# Mutating a nanobody against the ribonuclease P protein

The target is the ribonuclease P protein component from the PVC group.

Target sequence: MSTRLPGAKYRSVFDSGRVLKGRLMSAWVVRKPDAGRQAGVVVSKKSFHDAVDRNRAKRIMREAFRLSVDQVPGDSDWVLVGRSSLRGKKVADVAAELRWMCGRC

Starting nanobody, numbered sequentially along the chain: QVQLVESGGGLVQPGGSLRLSCAASGFTNGLLNMGWFRQDPGKEREFVAALDRVFDDTAYADSVKGRFTISRDNAKNTLYLQMNNPKPEDTAVYYCARSYPGYDYENAEDAAYWGQGTQVTVSS

Predicted structure:
């Protein structure tokens, strides 16, 4: 089971998803029958100037989502947008915020 | 079936004012990462102003800063551009655009949806 949202689905999640604002990231979440515990990740050059920092942020968000998959609703597709406050944080910090978000979607 | 429809364009005198509207439909989560671009015939679309509500940010092109104000009315699903003290060089077709969060909202190539445009002419 892949937890990575296909690039073709980002647009629909952004257009119709419920927005959850956290300290480390914002999430767009769609609940629908053909969705299934997948997340896309996005960071901006405005928030993360260096490519290395952007790649690390994306990696941390993906790993946190994968480790939290048992708490993610089975009919949900997500896009996670990293905020600058994510810089220097660890997978466990992001996973905690994801758990909080999962209780609210 | 995302639709963006601009209105409010027309002829305006230098030093006057004009307000453009962009009625938006076909999405359910409001007017995130919306902006205005403008274009002269035969040229590339030029960034004017943007709202990014995920990062609580507004941005303006240097050429319009202090004169133009971008705003929104979520109840009407409408984006506005208030054009105060317009100059002849502000004459252009103005386009409403939507781009996704985290993408470069100043780059026309990152826009996902466009309106049809509304002409603004500032008399000299």
């Amino acid at each position: 089971m892949s937890t990575r949202l296909p690039g073709a689905k980002y647009r629909s999640v952004f257009d119709s998803g419920r927005v959850l604002k956290g300290r480390l990231m914002s999430a767009w979440v769609v609940r629908k029958p053909d969705a299934g515990r997948q997340a896309g990740v996005v960071v901006s050059k405005k928030s993360f100037h260096d490519a290395v920092d952007r790649n690390r942020a994306k990696r941390i968000m993906r790993e946190a989502f994968r480790l939290s998959v048992d708490q993610v609703p089975g009919d949900s597709d997500w896009v996670l947008v990293g905020r600058s406050s994510l810089r220097g944080k660890k997978v466990a910090d992001v996973a905690a915020e994801l758990r909080w978000m999962c209780g609210r979607c | 079936q995302v639709q963006l429809v601009e209105s409010g364009g027309g002829l305006v005198q230098p030093g006057g004012s004009l307000r453009l509207s962009c009625a938006a439909s076909g999405f359910t989560n409001g007017l995130l990462n919306m902006g205005w671009f403008r274009q002269d015939p035969g040229k590339e679309r030029e960034f004017v102003a943007a709202l990014d509500r995920v990062f609580d940010d507004t941005a303006y092109a240097d050429s319009v800063k202090g004169r133009f104000t971008i705003s929104r009315d979520n109840a009407k699903n409408t984006l506005y551009l208030q054009m105060n003290n317009p100059k002849p060089e502000d004459t252009a077709v103005y386009y409403c655009a939507r781009s996704y969060p985290g993408y470069d909202y100043e780059n026309a190539e990152d826009a996902a949806y466009w309106g049809q445009g509304t002409q603004v002419t500032v008399s000299s």

Every structure and binding outcome here comes from computation, and none has been measured in an experiment.

1. Q: What does A112D, in the nanobody's CDR3 loop, do? A: Predicted affinity falls relative to the starting design, which remains the template, meaning the best design so far. Ala112 only grazes the target's Arg11. An aspartate could in principle pair with that arginine, but the mutant cannot be placed reliably, so the cause of the loss is unclear.

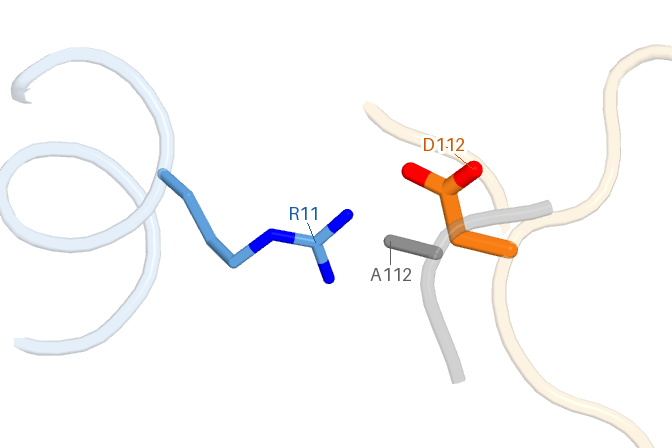
A112D beside the target's Arg11, with the old side chain in gray, the new one in orange and target residues in blue. Dashes in these pictures mark polar contacts in a single prediction; only those that persist from model to model count as bonds in the text.

2. Q: What happens when Y100F removes a hydroxyl from CDR3? A: Predicted binding is essentially unchanged, and the template keeps Tyr100. The tyrosine hydrogen-bonds to the target's Arg11 and rests against Arg11, Phe14 and Asp15. Phenylalanine still touches the first two, while the nanobody's Tyr113 takes up the Arg11 bond and the Asp15 contact, which may compensate.

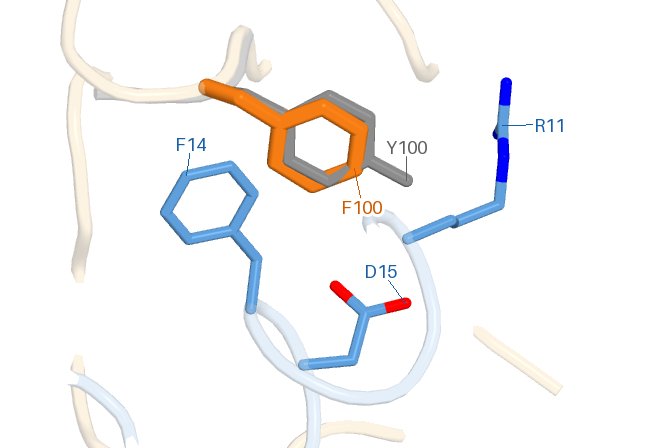
Y100F with the target's Arg11, Phe14 and Asp15.

3. Q: How does P101I, next along CDR3, fare? A: Predicted affinity falls sharply. Pro101 sits against a hydrophobic patch formed by the target's Phe14, Trp28 and Val81. Isoleucine is hydrophobic too, yet the mutant has no dependable binding position, suggesting that proline's compact shape or its restraint of the backbone matters.

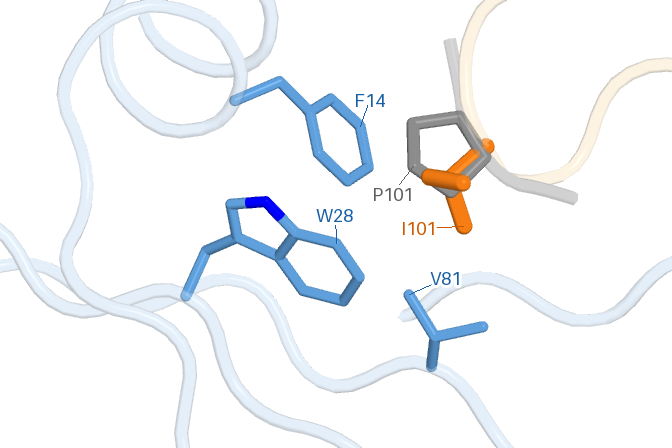
P101I with the target's Phe14, Trp28 and Val81.

4. Q: What about leucine at that position, P101L? A: Predicted binding is greatly reduced. Leucine branches farther from the backbone than isoleucine does, but the model again cannot settle on a complex once proline's ring is gone from the patch.

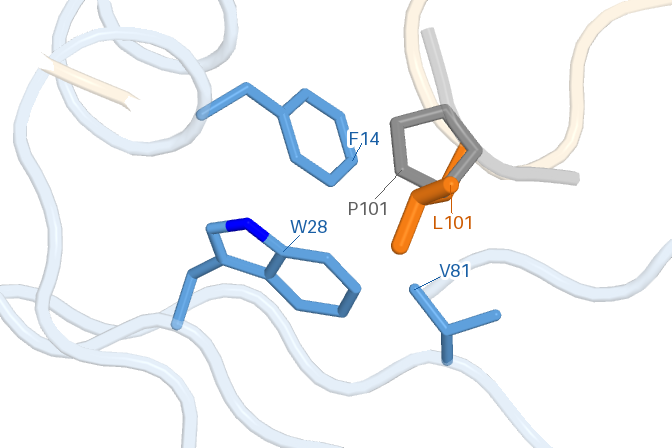
P101L laid onto the template's pose, near the target's Phe14, Trp28 and Val81.

5. Q: What is the effect of T28Q in CDR1? A: It is predicted to be harmless, with no gain to carry forward. Thr28 hydrogen-bonds to the backbone of the target's Asp15 and Ser16. Glutamine loses the Ser16 bond, which appears dispensable, and keeps the one to Asp15, which joins backbone to backbone.

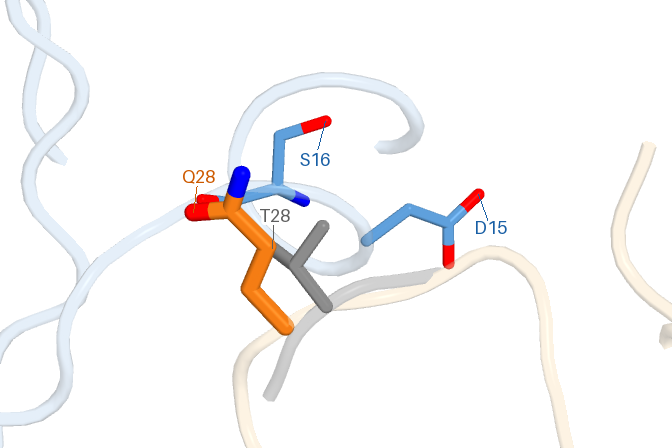
T28Q beside the target's Asp15 and Ser16.

6. Q: How does the neighboring mutation N29R turn out? A: The mutant is less likely to bind, by the model. Asn29 hydrogen-bonds to the target's backbone at Phe14 and Gly17, whereas arginine leaves the complex uncertain. A short amide probably suits this close approach better than a long, charged side chain.

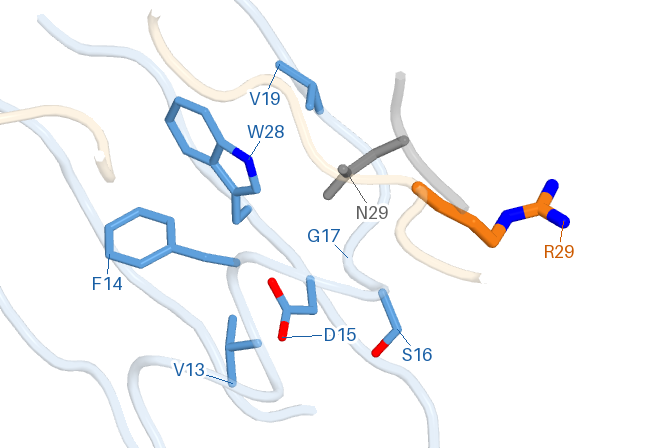
N29R among target residues including Phe14, Asp15 and Gly17.

7. Q: What does Y113K do in CDR3? A: Predicted affinity holds about level, and the template stays. Tyr113 hydrogen-bonds to the target's Asp15, while lysine finds no lasting partner despite its complementary charge. The nanobody's Leu32 gains contact with the target's Phe14, so the lost bond may be either minor or offset.

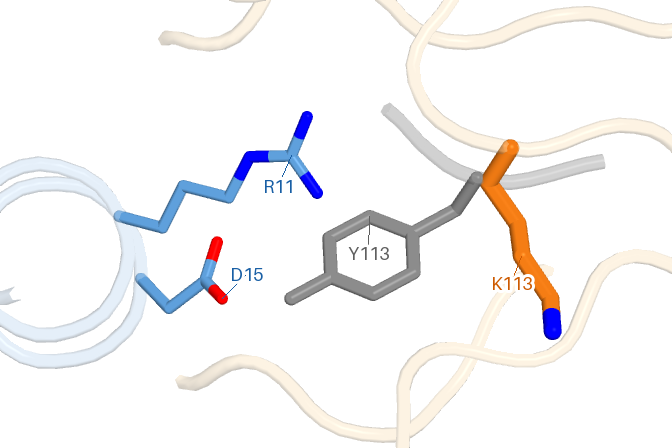
Y113K with the target's Arg11 and Asp15.

8. Q: What follows when P101F puts an aromatic ring in CDR3? A: The mutation is predicted to be very harmful. Phenylalanine could in theory stack with the target's Phe14 or Trp28, both of which proline touches, but no trustworthy complex emerges. Hydrophobicity alone seems insufficient here.

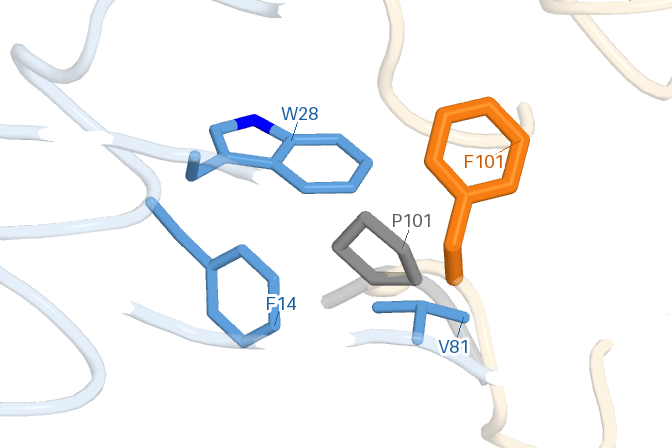
P101F with the target's Phe14, Trp28 and Val81.

9. Q: How does G102I, also in CDR3, perform? A: Predicted binding is reduced. Gly102 lightly brushes the target's Val42, Val43 and Ser44, and the isoleucine mutant cannot be positioned with confidence. The loop may need glycine's small size or flexibility.

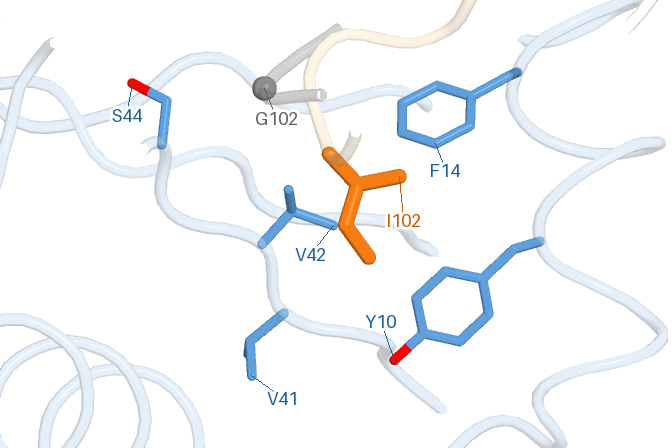
G102I laid onto the template's pose, near the target's Phe14, Val42 and Ser44.

10. Q: What happens when F55D trades a ring for an acid in CDR2? A: Predicted affinity rises, and this mutant becomes the template. Phe55 lies against the target's Val81 and Arg83, whereas Asp55 has no consistent contact. Elsewhere, the nanobody's Leu32 gains the target's Phe14. A negative charge may suit the surroundings of Arg83, but the contacts do not establish why this helps.

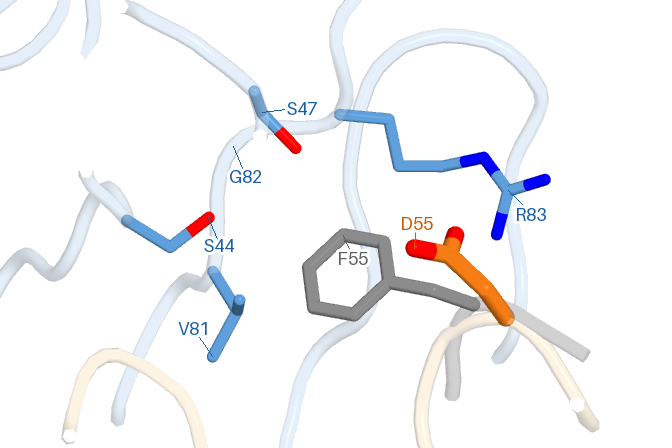
F55D among target residues including Ser47, Val81 and Arg83.

11. Q: With Asp55 in place, what does G102F do? A: Predicted affinity falls. Phenylalanine reaches the target's Phe14 and Val42, making fuller contact than glycine. However, the target's Asp15 loses its salt bridge to the nanobody's Arg98 and its packing with Tyr100, though it gains packing with Tyr113. The added bulk seems to unsettle neighboring interactions.

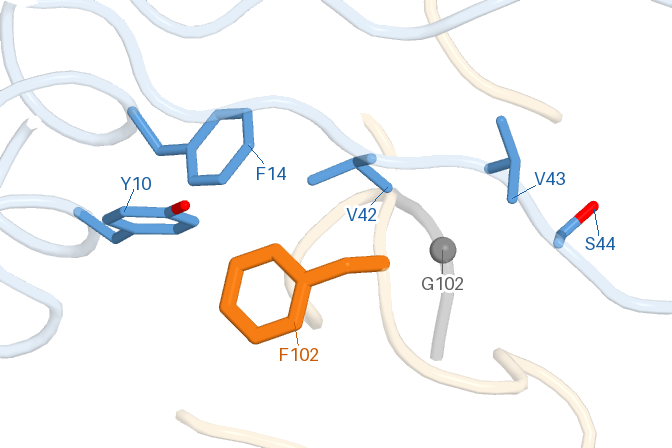
G102F among target residues including Phe14, Val42 and Ser44.

12. Q: What comes of L32I in CDR1? A: Predicted binding is about the same, so Leu32 stays. Leucine touches the target's Phe14 and Trp28, while its isomer keeps only Trp28. That suggests this particular Phe14 contact contributes little.

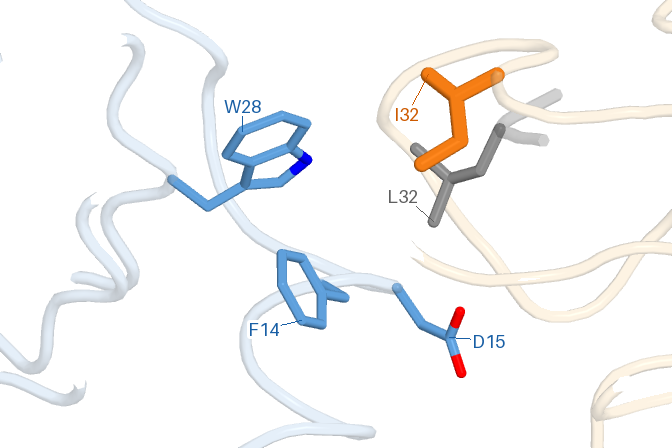
L32I with the target's Phe14, Asp15 and Trp28.

13. Q: What if Y105G removes a side chain from CDR3? A: This is predicted to be harmful. In the template, Tyr105 leans against the target's Lys46. Glycine loses that contact, and the salt bridge from the nanobody's Glu106 to Lys46 disappears too. The ring may help hold the charged pair together.

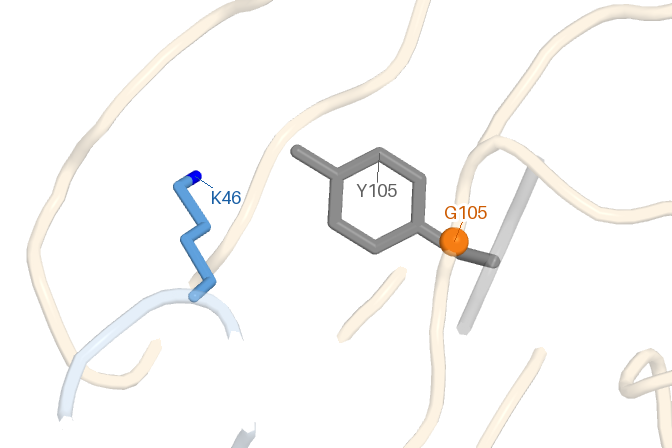
Y105G beside the target's Lys46.

14. Q: How does G102V compare with the template? A: By the model, it is less likely to bind. Valine makes firmer contact than glycine with the target's Val42, and the nanobody's Val54 and Asp56 gain packing and a salt bridge, respectively, with the target's Arg83. However, the nanobody's Arg72 approaches the target's like-charged Lys21. Repulsion may contribute, but a need for glycine would more simply explain why isoleucine, phenylalanine and valine all lose.

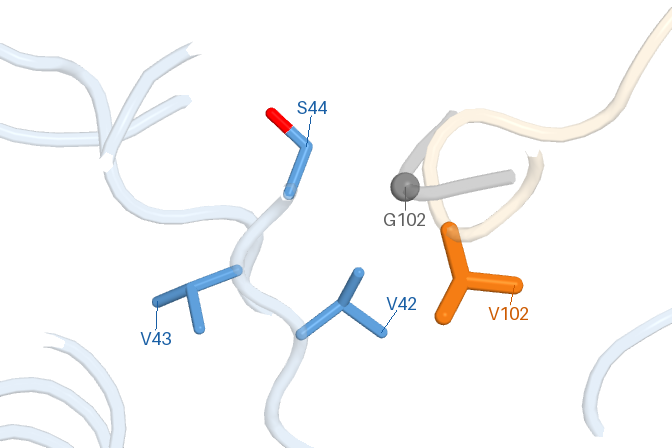
G102V with the target's Val42, Val43 and Ser44.

15. Q: What does Y100D do by bringing a charge into CDR3? A: Predicted affinity barely moves, and Tyr100 is retained. Aspartate forms a salt bridge with the target's Arg11 and still touches Phe14, but it puts a like charge near Asp15, to which tyrosine hydrogen-bonds in this template. Other nanobody residues gain contacts with the target's Arg11 and Asp15 and lose them with Phe14 and Val81. These effects plausibly cancel.

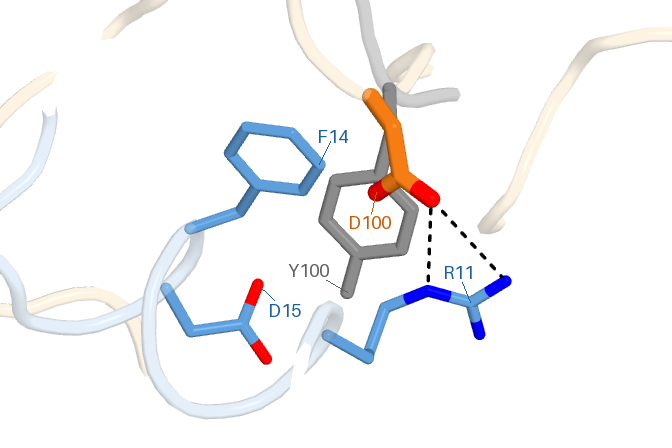
Y100D with the target's Arg11, Phe14 and Asp15.

16. Q: How does Y103E, farther along CDR3, fare? A: Predicted binding is improved, and Glu103 joins Asp55 in the template. Neither Tyr103 nor Glu103 holds a steady target contact in this comparison. The gains appear in CDR2, where Val54 settles against the target's Arg83 and Asp55 hydrogen-bonds to the target's backbone at Ser84. Extra negative charge may suit a site rich in arginine and lysine, though that is an inference.

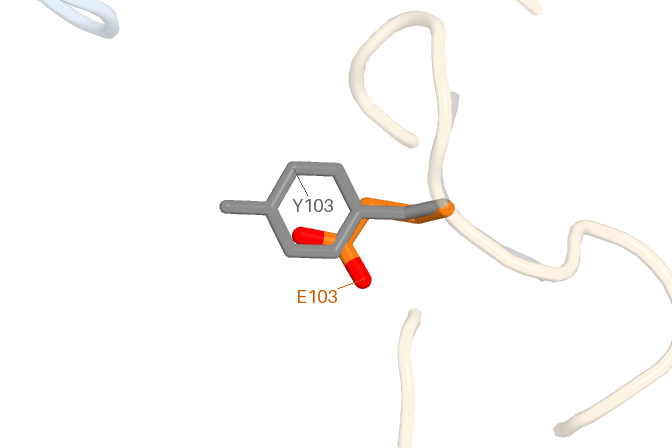
Y103E, with no target residue close enough to be drawn.

17. Q: On this template, what is the effect of Y100Q? A: Predicted affinity falls steeply. Glutamine still touches the target's Arg11 and Phe14 but gives up tyrosine's packing and hydrogen bond with Asp15. The nanobody's Asn29 and Pro101 also lose the target's Val19 and Val81, respectively. Since phenylalanine and aspartate are tolerated on earlier templates despite some similar losses, the contacts do not fully explain this drop.

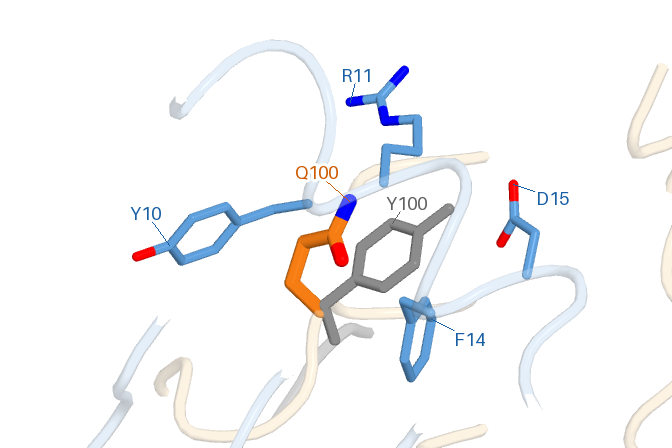
Y100Q with the target's Tyr10, Arg11, Phe14 and Asp15.

18. Q: What does P101L do alongside Asp55 and Glu103? A: The mutant is far less likely to bind, by the model. Leucine reaches the target's Trp28 and Val81 but misses Phe14, as the nanobody's Leu32 now does too. The nanobody also loses Thr28's hydrogen bond to the target's Ser16 and Asp56's salt bridge to the target's Lys21. Proline may set a loop shape that seats the wider interface.

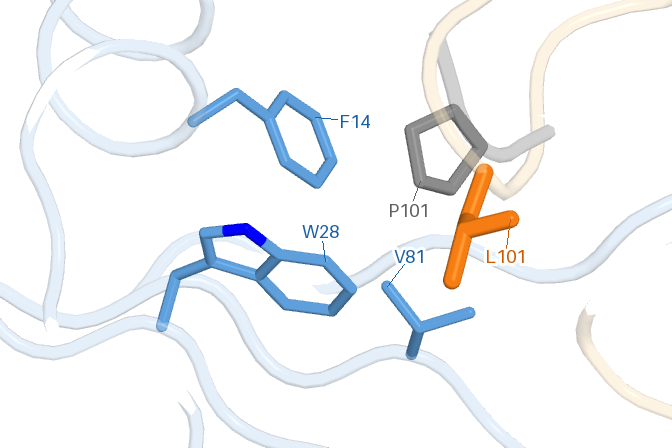
P101L with the target's Phe14, Trp28 and Val81.

19. Q: What happens when M34A shortens a side chain in CDR1? A: Predicted affinity rises substantially, and the mutation is kept. Neither methionine nor alanine has a lasting contact with the target. Elsewhere, the nanobody's Asn29, Arg53 and Val54 gain contact with the target's Asp15, Trp28 and Ser26, respectively, while its Thr28, Asn29 and Asp56 lose their links to Ser16, Val19 and Lys21. This position usually points into a nanobody's core, so a smaller residue may let the loops resettle.

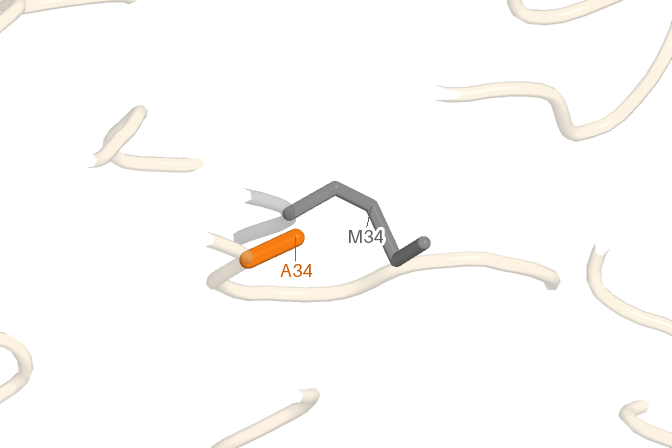
M34A, with no target residue near enough to be shown.

The best design overall carries F55D, Y103E and M34A, and its predicted binding is greatly improved over the start, with a confidently modelled interface.

Final sequence: QVQLVESGGGLVQPGGSLRLSCAASGFTNGLLNAGWFRQDPGKEREFVAALDRVDDDTAYADSVKGRFTISRDNAKNTLYLQMNNPKPEDTAVYYCARSYPGEDYENAEDAAYWGQGTQVTVSS

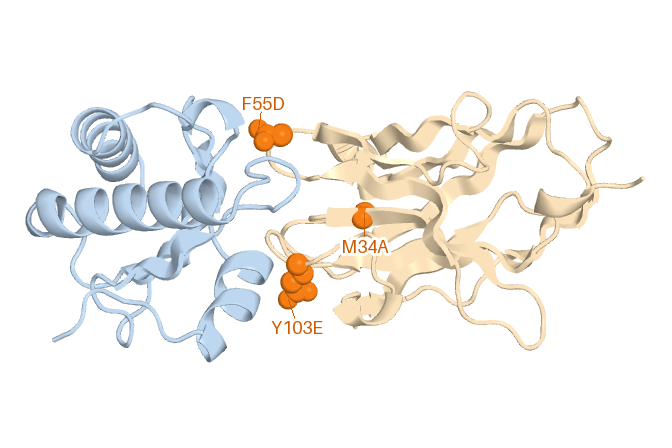
The whole final complex, with the target in pale blue, the nanobody in pale orange and the side chains changed by F55D, Y103E and M34A as orange spheres.

The predictions favor a binder that covers the target's hydrophobic Phe14, Trp28 and Val81, here using Leu32, Val54, Tyr100 and Pro101. Loop shape appears to matter greatly: proline at nanobody position 101 and glycine at 102 beat every replacement tried. The model also prefers a short amide to arginine at 29, where it bonds to the target's backbone, and a small alanine to methionine at 34.

Around that patch, the predictions favor complementary charges. In the final model, the nanobody's Glu103, Glu106 and Arg98 form salt bridges with the target's Arg11, Lys46 and Asp15, respectively. Its Asp55 lies against the target's Arg83 and hydrogen-bonds to Ser47 and the backbone of Ser84.

The nanobody changes to avoid, by these predictions, are larger hydrophobic residues at 101 or 102, arginine at 29, glutamine at 100 and glycine in place of Tyr105. Acid also needs the right location: it is predicted to be helpful at 55 and 103, harmless at 100 and harmful at 112.